# Designing a minibinder against a phage tail fiber protein

The target was a tail fiber protein from an unclassified Caudoviricetes phage.

Target sequence: MIEKLMIGVRSLPRKTAEIATKVNEIIDSLGSSNILGGYANYINGNVTPISIPANTETKLTLDASTGVIVDELPDGVTNIWDSTTSQFDFSELAIGDRVRVRVDASISNTGFDESYKMDLVVGVGSAGEFALPLAAGNRLFSGTSPISRYNGFYIGSQALIDNPAEIRIETTDTASAFLIDLYVEVDRKSA

Starting binder sequence: MVRMYRMDGDDNLEEFEVDPDDLEEMPEGMRERVFEDAQGRRVRLFWPPNPGPEPRDFYYYYEDD

Structure prediction before any mutation:
């Protein structure tokens, strides 16, 4: 949202008022463009934790069988998560779009002072595949450790559009984990 | 009394005791999952239903304790 123009002068000549009117027209136009932003929410219907061998990067899954919100996504984006593959699908996005993800997960382990790393891996299967950090910690509590993290990135290349993304975790201890919930914001650069 | 844990969005763990009768009066719409952790303990995990960008707090307790 663009803030209202502040005019710090005690009087506005007619030309200055015309400028303020034009600026407000631009602001109103940008407000109409705000329909380019939206979100989705995906809730995991699968409560069975996934086994995570120690020091082994493991893909996390979410079947989105309950509580899906996708009708708040911006125009031209109908869905952003494929429950069959448990991967993000950015094929309806364009270069310059921004994606932000809040990932909620639960990690369980039995060790003491163990660590974890959770990444969003984009461009999966392409030469442009790389990992974006979502979460990390070096004090996993023996037992259950729920986490919630929010991070974002821009769609910077065609490889991210043409190839899926997924969430991977690695732990220093043998562990189990599951995704609880994904909240995904999408901000389109243009229609 | 039930030993309750709260994990916040900065990985701070808080521990406190709750009257079992208060657990039976959870607000409508509170989401929950019951699962078995890596130690084989039955865990009830719950959180407020509000979707949004902010990292959220999680509450949980071990039903076997």
């Amino acid at each position: 949202m663009i803030e209202k123009l502040m005019i710090g002068v005690r009087s506005l000549p007619r030309k200055t008022a015309e400028i303020a009117t034009k600026v407000n027209e631009i602001i109103d136009s940008l407000g109409s463009s705000n329909i380019l932003g939206g979100y989705a929410n995906y809730i995991n219907g699968n409560v069975t934790p996934i086994s995570i061998p120690a020091n082994t990067e493991t893909k996390l899954t979410l079947d989105a069988s309950t509580g899906v919100i996708v009708d708040e996504l911006p125009d031209g984006v109908t869905n952003i998560w494929d429950s069959t593959t448990s991967q993000f699908d950015f094929s309806e996005l364009a270069i310059g779009d921004r994606v932000r993800v809040r990932v909620d997960a639960s990690i369980s382990n039995t060790g003491f002072d163990e660590s974890y790393k959770m990444d969003l891996v984009v461009g999966v299967g392409s030469a442009g595949e790389f990992a974006l950090p979502l979460a990390a910690g070096n004090r996993l509590f023996s037992g259950t450790s729920p986490i919630s993290r929010y991070n974002g990135f821009y769609i910077g290349s065609q490889a991210l559009i043409d190839n899926p993304a997924e969430i991977r975790i690695e732990t220093t201890d043998t562990a189990s984990a599951f995704l609880i919930d994904l909240y995904v914001e999408v901000d389109r650069k243009s229609a | 009394m039930v030993r309750m844990y709260r994990m916040d969005g900065d990985d701070n763990l808080e521990e406190f005791e709750v009257d079992p009768d208060d657990l039976e009066e959870m607000p409508e719409g509170m989401r929950e999952r019951v699962f078995e952790d890596a130690q084989g303990r039955r865990v009830r995990l719950f959180w407020p239903p509000n979707p949004g960008p902010e990292p959220r707090d999680f509450y949980y307790y071990y039903e076997d304790d």

All structures and binding effects described here came from computation, not from experiment.

## Round 1: p.Asp11Ser and p.Pro53Asp

Binder Asp11, in strand 2, formed a salt bridge with target Arg149, while the loop residue Pro53 rested against target Tyr150 and Tyr183. With both substitutions, predicted binding fell below that of the starting design, which was retained.

Ser11 offered only a hydrogen bond to Arg149. Asp53 lost Tyr150 and brought its negative charge near target Glu185. Either the weaker pairing or the repulsion could have been responsible.

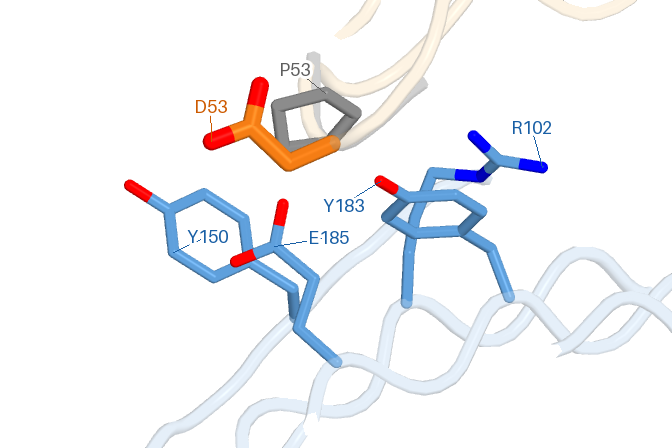
p.Pro53Asp near target Arg102, Tyr150, Tyr183 and Glu185, with the old side chain in gray, the new one in orange and target residues in blue. Throughout, dashed lines are the polar contacts of just the one model drawn; some don't hold up in repeat predictions, and the text doesn't count them.

## Round 2: p.Leu13Asn and p.Leu45Lys

Binder Leu13, in strand 2, touched target Phe141, and Leu45, in strand 4, touched target Pro146. The variant's predicted affinity decreased sharply, and it was dropped.

No reliable bound structure emerged. Both substitutions put polar groups at nonpolar contacts, and burying a lysine charge may have been especially costly.

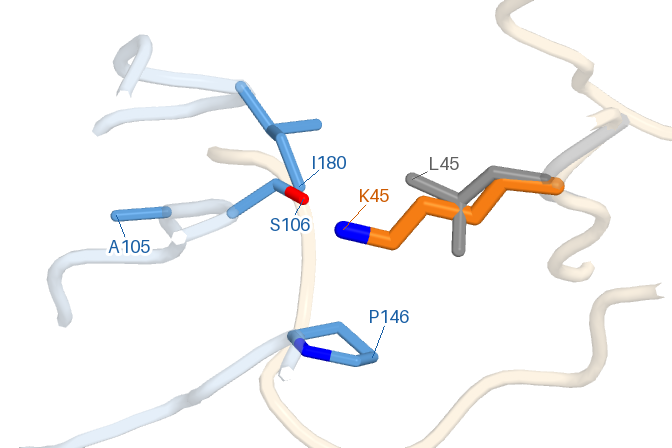
p.Leu45Lys, overlaid on the earlier design's pose, near target Ser106, Pro146 and Ile180.

## Round 3: p.Pro53Ile

Binder Pro53 lay against target Tyr150 and Tyr183. In the predictions, isoleucine appeared neutral, so proline stayed.

Ile53 kept both tyrosines and also reached target Arg100, Val101 and Arg102. The wider contact may have been offset by the loss of proline's rigidity.

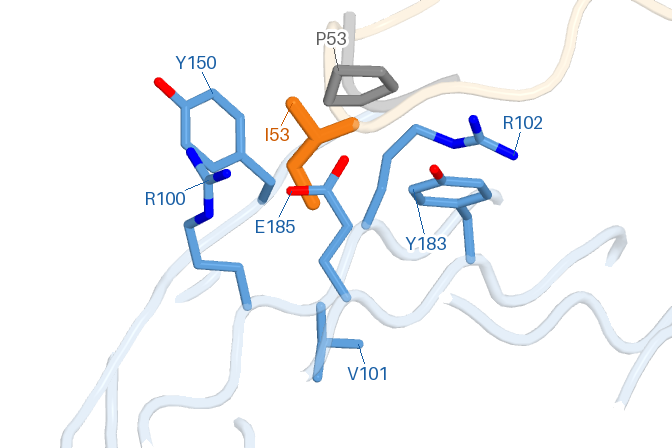
p.Pro53Ile among target Arg100, Val101, Arg102, Tyr150 and Tyr183.

## Round 4: p.Phe35Val and p.Phe58Leu

Binder Phe35, in strand 3, covered target Thr144 and Phe178. Phe58, in strand 5, met target Asp104, Pro146 and Ile180. Next to the best design so far, the variant was predicted to bind worse and was set aside.

Val35 traded Thr144 for target Val47, Leu58 touched only target Pro146 and Ile147, and binder Met7 lost target Ser145. The smaller side chains probably covered this face less well than the flat rings had.

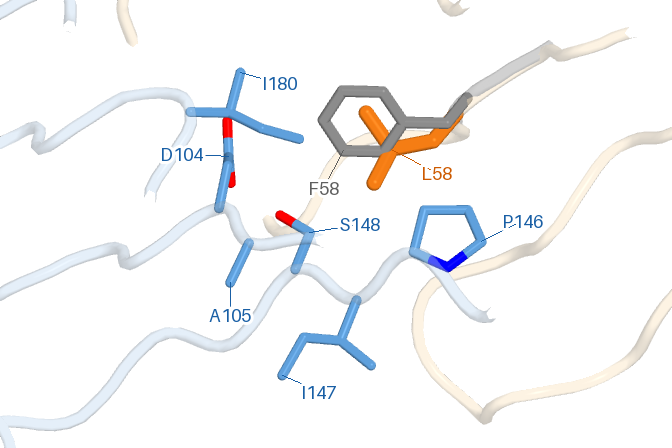
p.Phe58Leu near target Asp104, Pro146, Ile147 and Ile180.

## Round 5: p.Tyr60Lys

Binder Tyr60, in strand 5, hydrogen-bonded to the backbone of target Thr144 and leaned on that residue and Pro146. Lysine brought predicted binding down, so tyrosine remained.

Lys60 preserved the hydrogen bond but not the packing, suggesting that the ring itself mattered.

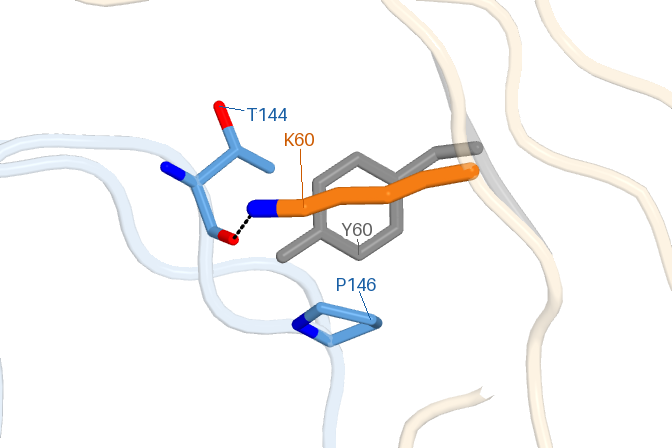
p.Tyr60Lys beside target Thr144 and Pro146.

## Round 6: p.Leu45Met

Binder Leu45 sat against target Pro146. With methionine, computed affinity was roughly maintained, and leucine was kept.

Met45 still touched Pro146, although binder Met7 lost target Ser145. A nonpolar side chain of similar size apparently did the same job.

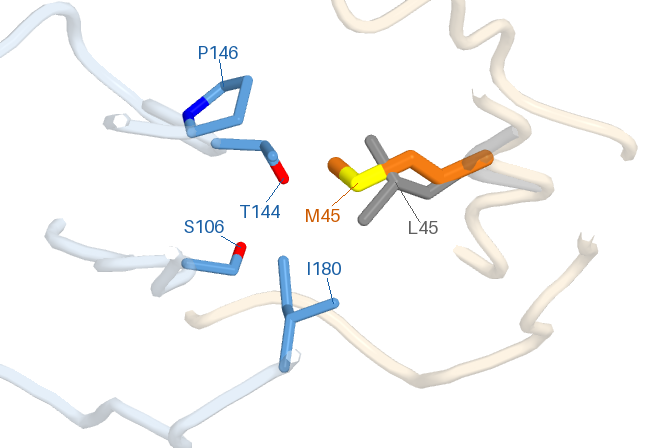
p.Leu45Met near target Ser106, Thr144, Pro146 and Ile180.

## Round 7: p.Arg33Met, p.Leu45Phe and p.Pro55Gln

Binder Arg33, in strand 3, hydrogen-bonded to the backbone of target Asn44 and touched Val47. Leu45 met target Pro146, and the loop residue Pro55 met target Ser148 and Tyr150. Together, the substitutions appeared to compromise modelled binding and were not adopted.

Met33 exchanged its hydrogen bond for contact with target Phe178. Phe45 added target Ser106, Thr144 and Ile180, and Gln55 bonded to the Tyr150 backbone. However, binder Met7, Gln39 and Tyr60 lost packing against target Ser145, Thr110 and Thr144, respectively. Local gains may have disturbed the wider fit.

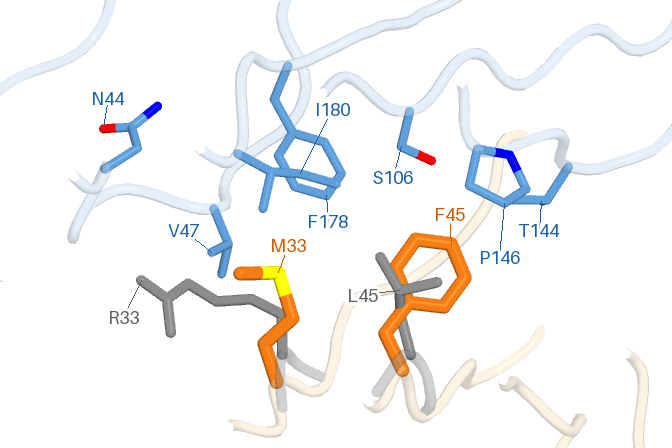
p.Arg33Met and p.Leu45Phe near target Asn44, Val47, Pro146, Phe178 and Ile180.

## Round 8: p.Asp11Gly, p.Arg33Leu and p.Pro48Asp

Binder Asp11 paired with target Arg149, Arg33 contacted target Asn44 and Val47, and Pro48, in a loop, had no lasting target contact. The variant was predicted to bind better than the starting design, and all three substitutions were carried forward.

Leu33 settled against target Val47, Phe178 and Ile180, a nonpolar patch that plausibly suited it better than arginine. Gly11 gave up the salt bridge, Asp48 stayed clear of the target, and binder Met7 lost target Ser145. Leu33 offered the likeliest explanation, but was not tested alone.

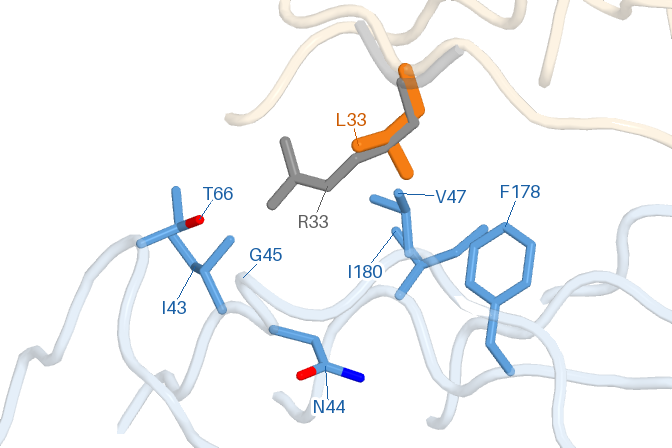
p.Arg33Leu near target Asn44, Val47, Phe178 and Ile180.

## Round 9: p.Glu36Val

Binder Glu36, in strand 3, only grazed target Pro49. With valine, predicted binding went up, and this became the best design so far.

Val36 made equally little contact. Elsewhere, binder Trp47 gained a hydrogen bond to target Asp181 and Pro51 reached target Ile69, while Arg56 lost its salt bridges to target Asp104 and Asp181. Valine favors strands, so it may have acted indirectly by steadying the binder.

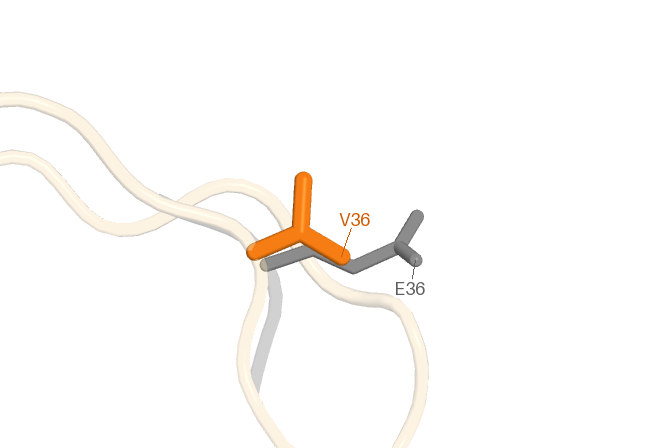
p.Glu36Val, with no target residue close enough to be drawn.

## Round 10: p.Asp37Phe and p.Pro55Leu

Binder Asp37, in strand 3, hydrogen-bonded to target Thr144, and Pro55 touched target Ser148. Predicted affinity decreased greatly, and the pair was discarded.

The complex could not be modelled with confidence. Phenylalanine could not supply the side-chain hydrogen bond, and leucine may have loosened the loop.

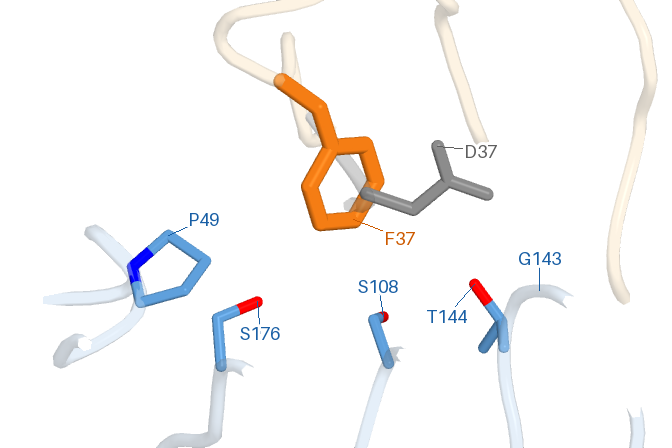
p.Asp37Phe, overlaid on the earlier design's pose, near target Ser108, Thr144 and Ser176.

## Round 11: p.Gly11Asp, p.Leu13Asn and p.Ala38Ile

Binder Gly11 lay at the fringe of target Arg149, Leu13 touched target Phe141, and the loop residue Ala38 met target Ser108 and Asn109. The combination appeared neutral for predicted binding and was not kept.

Asp11 restored the salt bridge and hydrogen-bonded to target Tyr116. Ile38 added a backbone hydrogen bond to Ser108 and reached target Thr174 and Ala175. Meanwhile, Asn13 nearly left Phe141, and binder Arg31 lost target Thr66, so gains and losses may have cancelled. That Asn13 was tolerated here pointed to Lys45 as the larger problem in round 2.

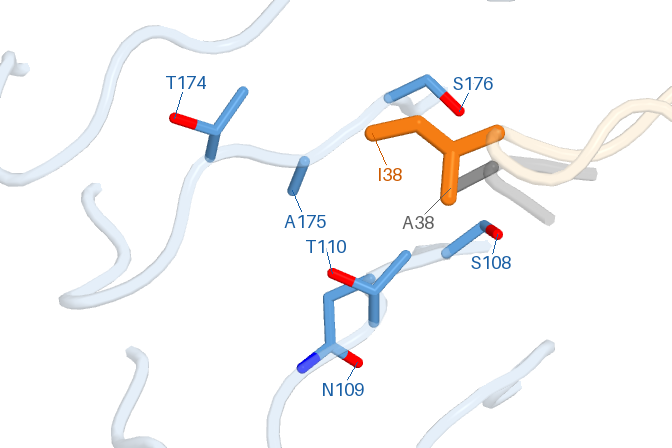
p.Ala38Ile near target Ser108, Asn109, Thr174 and Ala175.

## Round 12: p.Leu13Asp and p.Leu45Arg

Binder Leu13 and Leu45 rested on target Phe141 and Pro146, respectively. Next to the best design so far, this variant was expected to bind far worse, and both leucines stayed.

No dependable binding arrangement was found. As in round 2, a charge beside Pro146 was a likely cause, although Asp13 could have contributed.

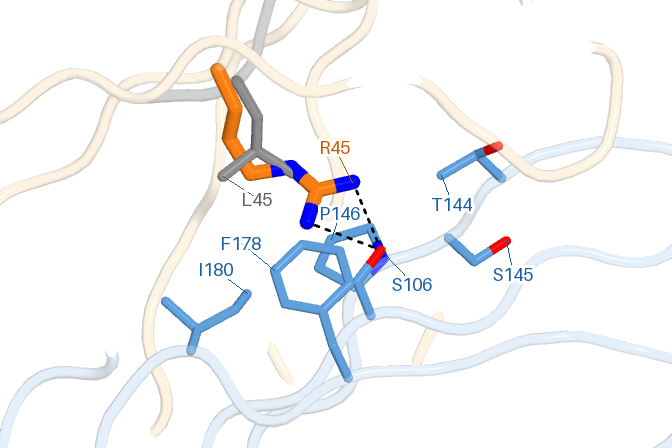
p.Leu45Arg near target Thr144, Pro146, Phe178 and Ile180.

## Round 13: p.Phe35Met, p.Pro51Leu and p.Pro53Leu

Binder Phe35 covered target Thr144 and Phe178. In the loop, Pro51 nestled among target Tyr39, Asn41, Ile69 and Tyr183, and Pro53 met target Tyr150 and Tyr183. Predicted binding went steeply down, and nothing was carried forward.

The variant's placement on the target was uncertain. Since position 53 had accepted isoleucine, the cause may have been losing Pro51, both prolines together, or the ring at position 35.

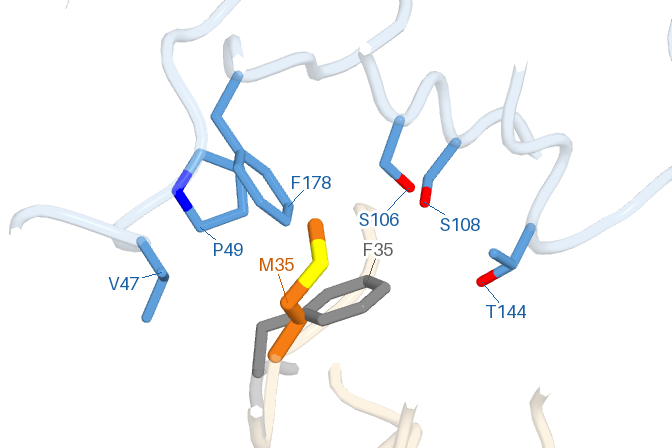
p.Phe35Met, overlaid on the earlier design's pose, near target Val47, Thr144 and Phe178.

## Round 14: p.Leu33Tyr

Binder Leu33 occupied the patch formed by target Val47, Phe178 and Ile180. With tyrosine, modelled affinity was essentially maintained, so leucine remained.

Tyr33 kept that packing and hydrogen-bonded to the backbones of target Asn44 and Ile180, while binder Phe35 gained Val47. The new bonds may only have repaid the cost of taking polar groups out of water.

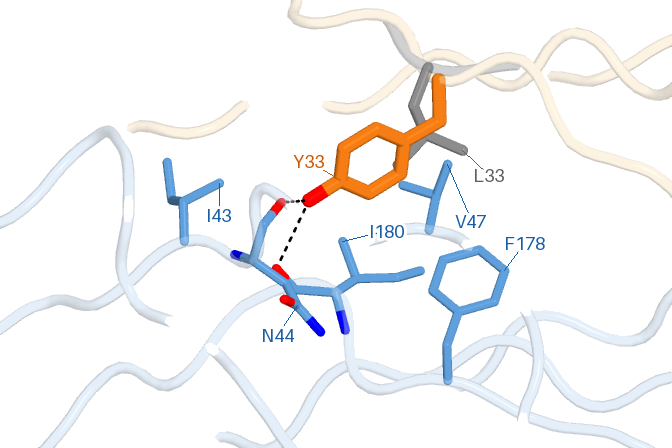
p.Leu33Tyr near target Asn44, Val47, Phe178 and Ile180.

## Round 15: p.Asn50Tyr, p.Pro53Asp and p.Tyr60Asn

Binder Asn50, in a loop, brushed target Arg102. Pro53 met target Tyr150 and Tyr183, and Tyr60 engaged target Thr144 and Pro146. The set appeared to compromise predicted binding severely and was dropped.

There was no trustworthy complex to inspect. Asp53 and removal of the Tyr60 ring had each featured in earlier setbacks and may have compounded here. The role of Tyr50 was unresolved.

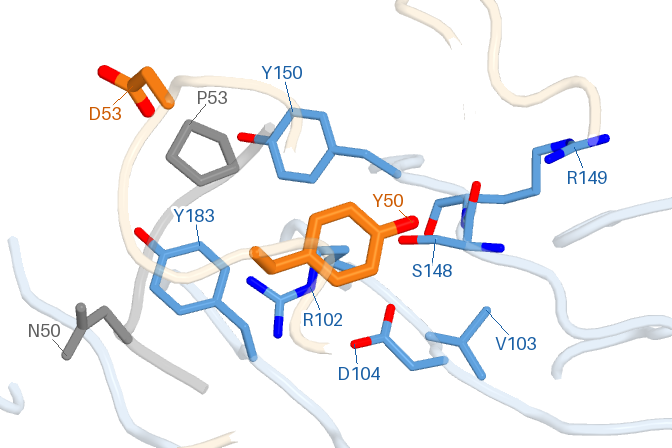
p.Pro53Asp and p.Asn50Tyr, overlaid on the earlier design's pose, near target Arg102, Tyr150 and Tyr183.

## Round 16: p.Phe35Tyr

Binder Phe35 lay on target Thr144 and Phe178. The tyrosine variant was predicted to bind about as well as the best design so far, which stood unchanged.

Tyr35 kept Phe178 and replaced packing on Thr144 with hydrogen bonds to target Ser106 and Thr144. The shared aromatic ring was probably what counted.

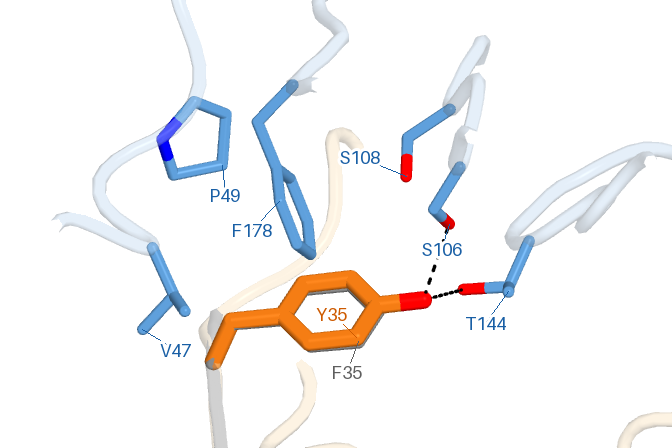
p.Phe35Tyr near target Ser106, Thr144 and Phe178.

## Round 17: p.Met26Pro and p.Asn50Asp

Both binder residues sat in loops, Met26 without persistent target contact and Asn50 just within reach of target Arg102. Predicted binding went up, and both substitutions were kept.

The contacts were essentially unchanged and did not explain the gain. Pro26 may have stiffened its loop, or Asp50 may have felt a weak attraction to Arg102.

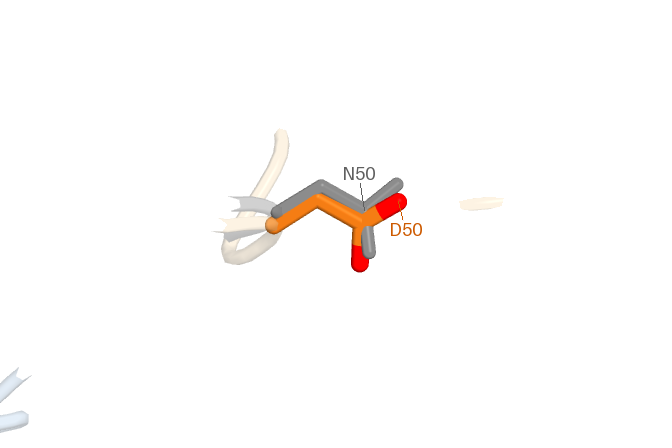
p.Asn50Asp, with no target residue close enough to be drawn.

## The final design

The round 17 variant was the best overall, with a confidently modelled interface and far better predicted binding than the start. It carried p.Asp11Gly, p.Met26Pro, p.Arg33Leu, p.Glu36Val, p.Pro48Asp and p.Asn50Asp.

Final binder sequence: MVRMYRMDGDGNLEEFEVDPDDLEEPPEGMRELVFVDAQGRRVRLFWDPDPGPEPRDFYYYYEDD

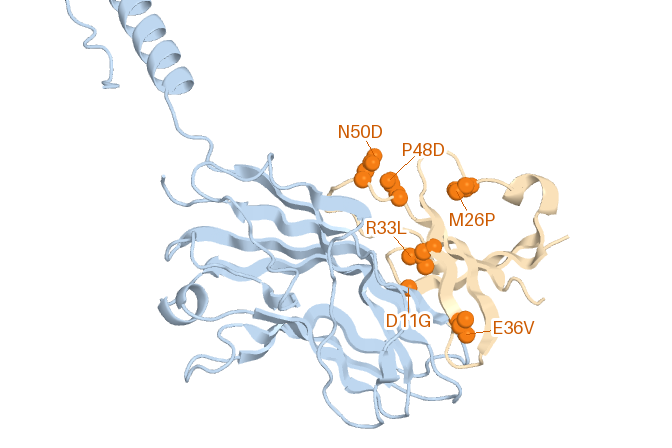
The whole final complex, with the target in pale blue, the binder in pale orange and side chains that differ from the start as orange spheres.

## What this target wants from a binder

The predictions favored nonpolar and aromatic cover over the target's strands. Leucine or tyrosine at binder position 33 suited target Val47, Phe178 and Ile180, with phenylalanine or tyrosine alongside at 35. Around target Pro146, the preference was for leucine or methionine at 45, phenylalanine at 58 and tyrosine at 60.

The favored design also kept binder Asp37 bonded to target Thr144, Trp47 against target Ile43 and Ile180, and a proline-rich loop across target Tyr39, Ser148, Tyr150 and Tyr183. Position 53 in that loop accepted isoleucine. Valine at 36 helped despite minimal contact, whereas the salt bridge to target Arg149 seemed dispensable.

The predictions argued against a positive charge at binder position 45, an acid at 53 near target Glu185, removing the interface's aromatic rings, and replacing Pro51 or Pro55, though most of this evidence came from combined substitutions. Extra contacts alone did not reliably improve predicted binding.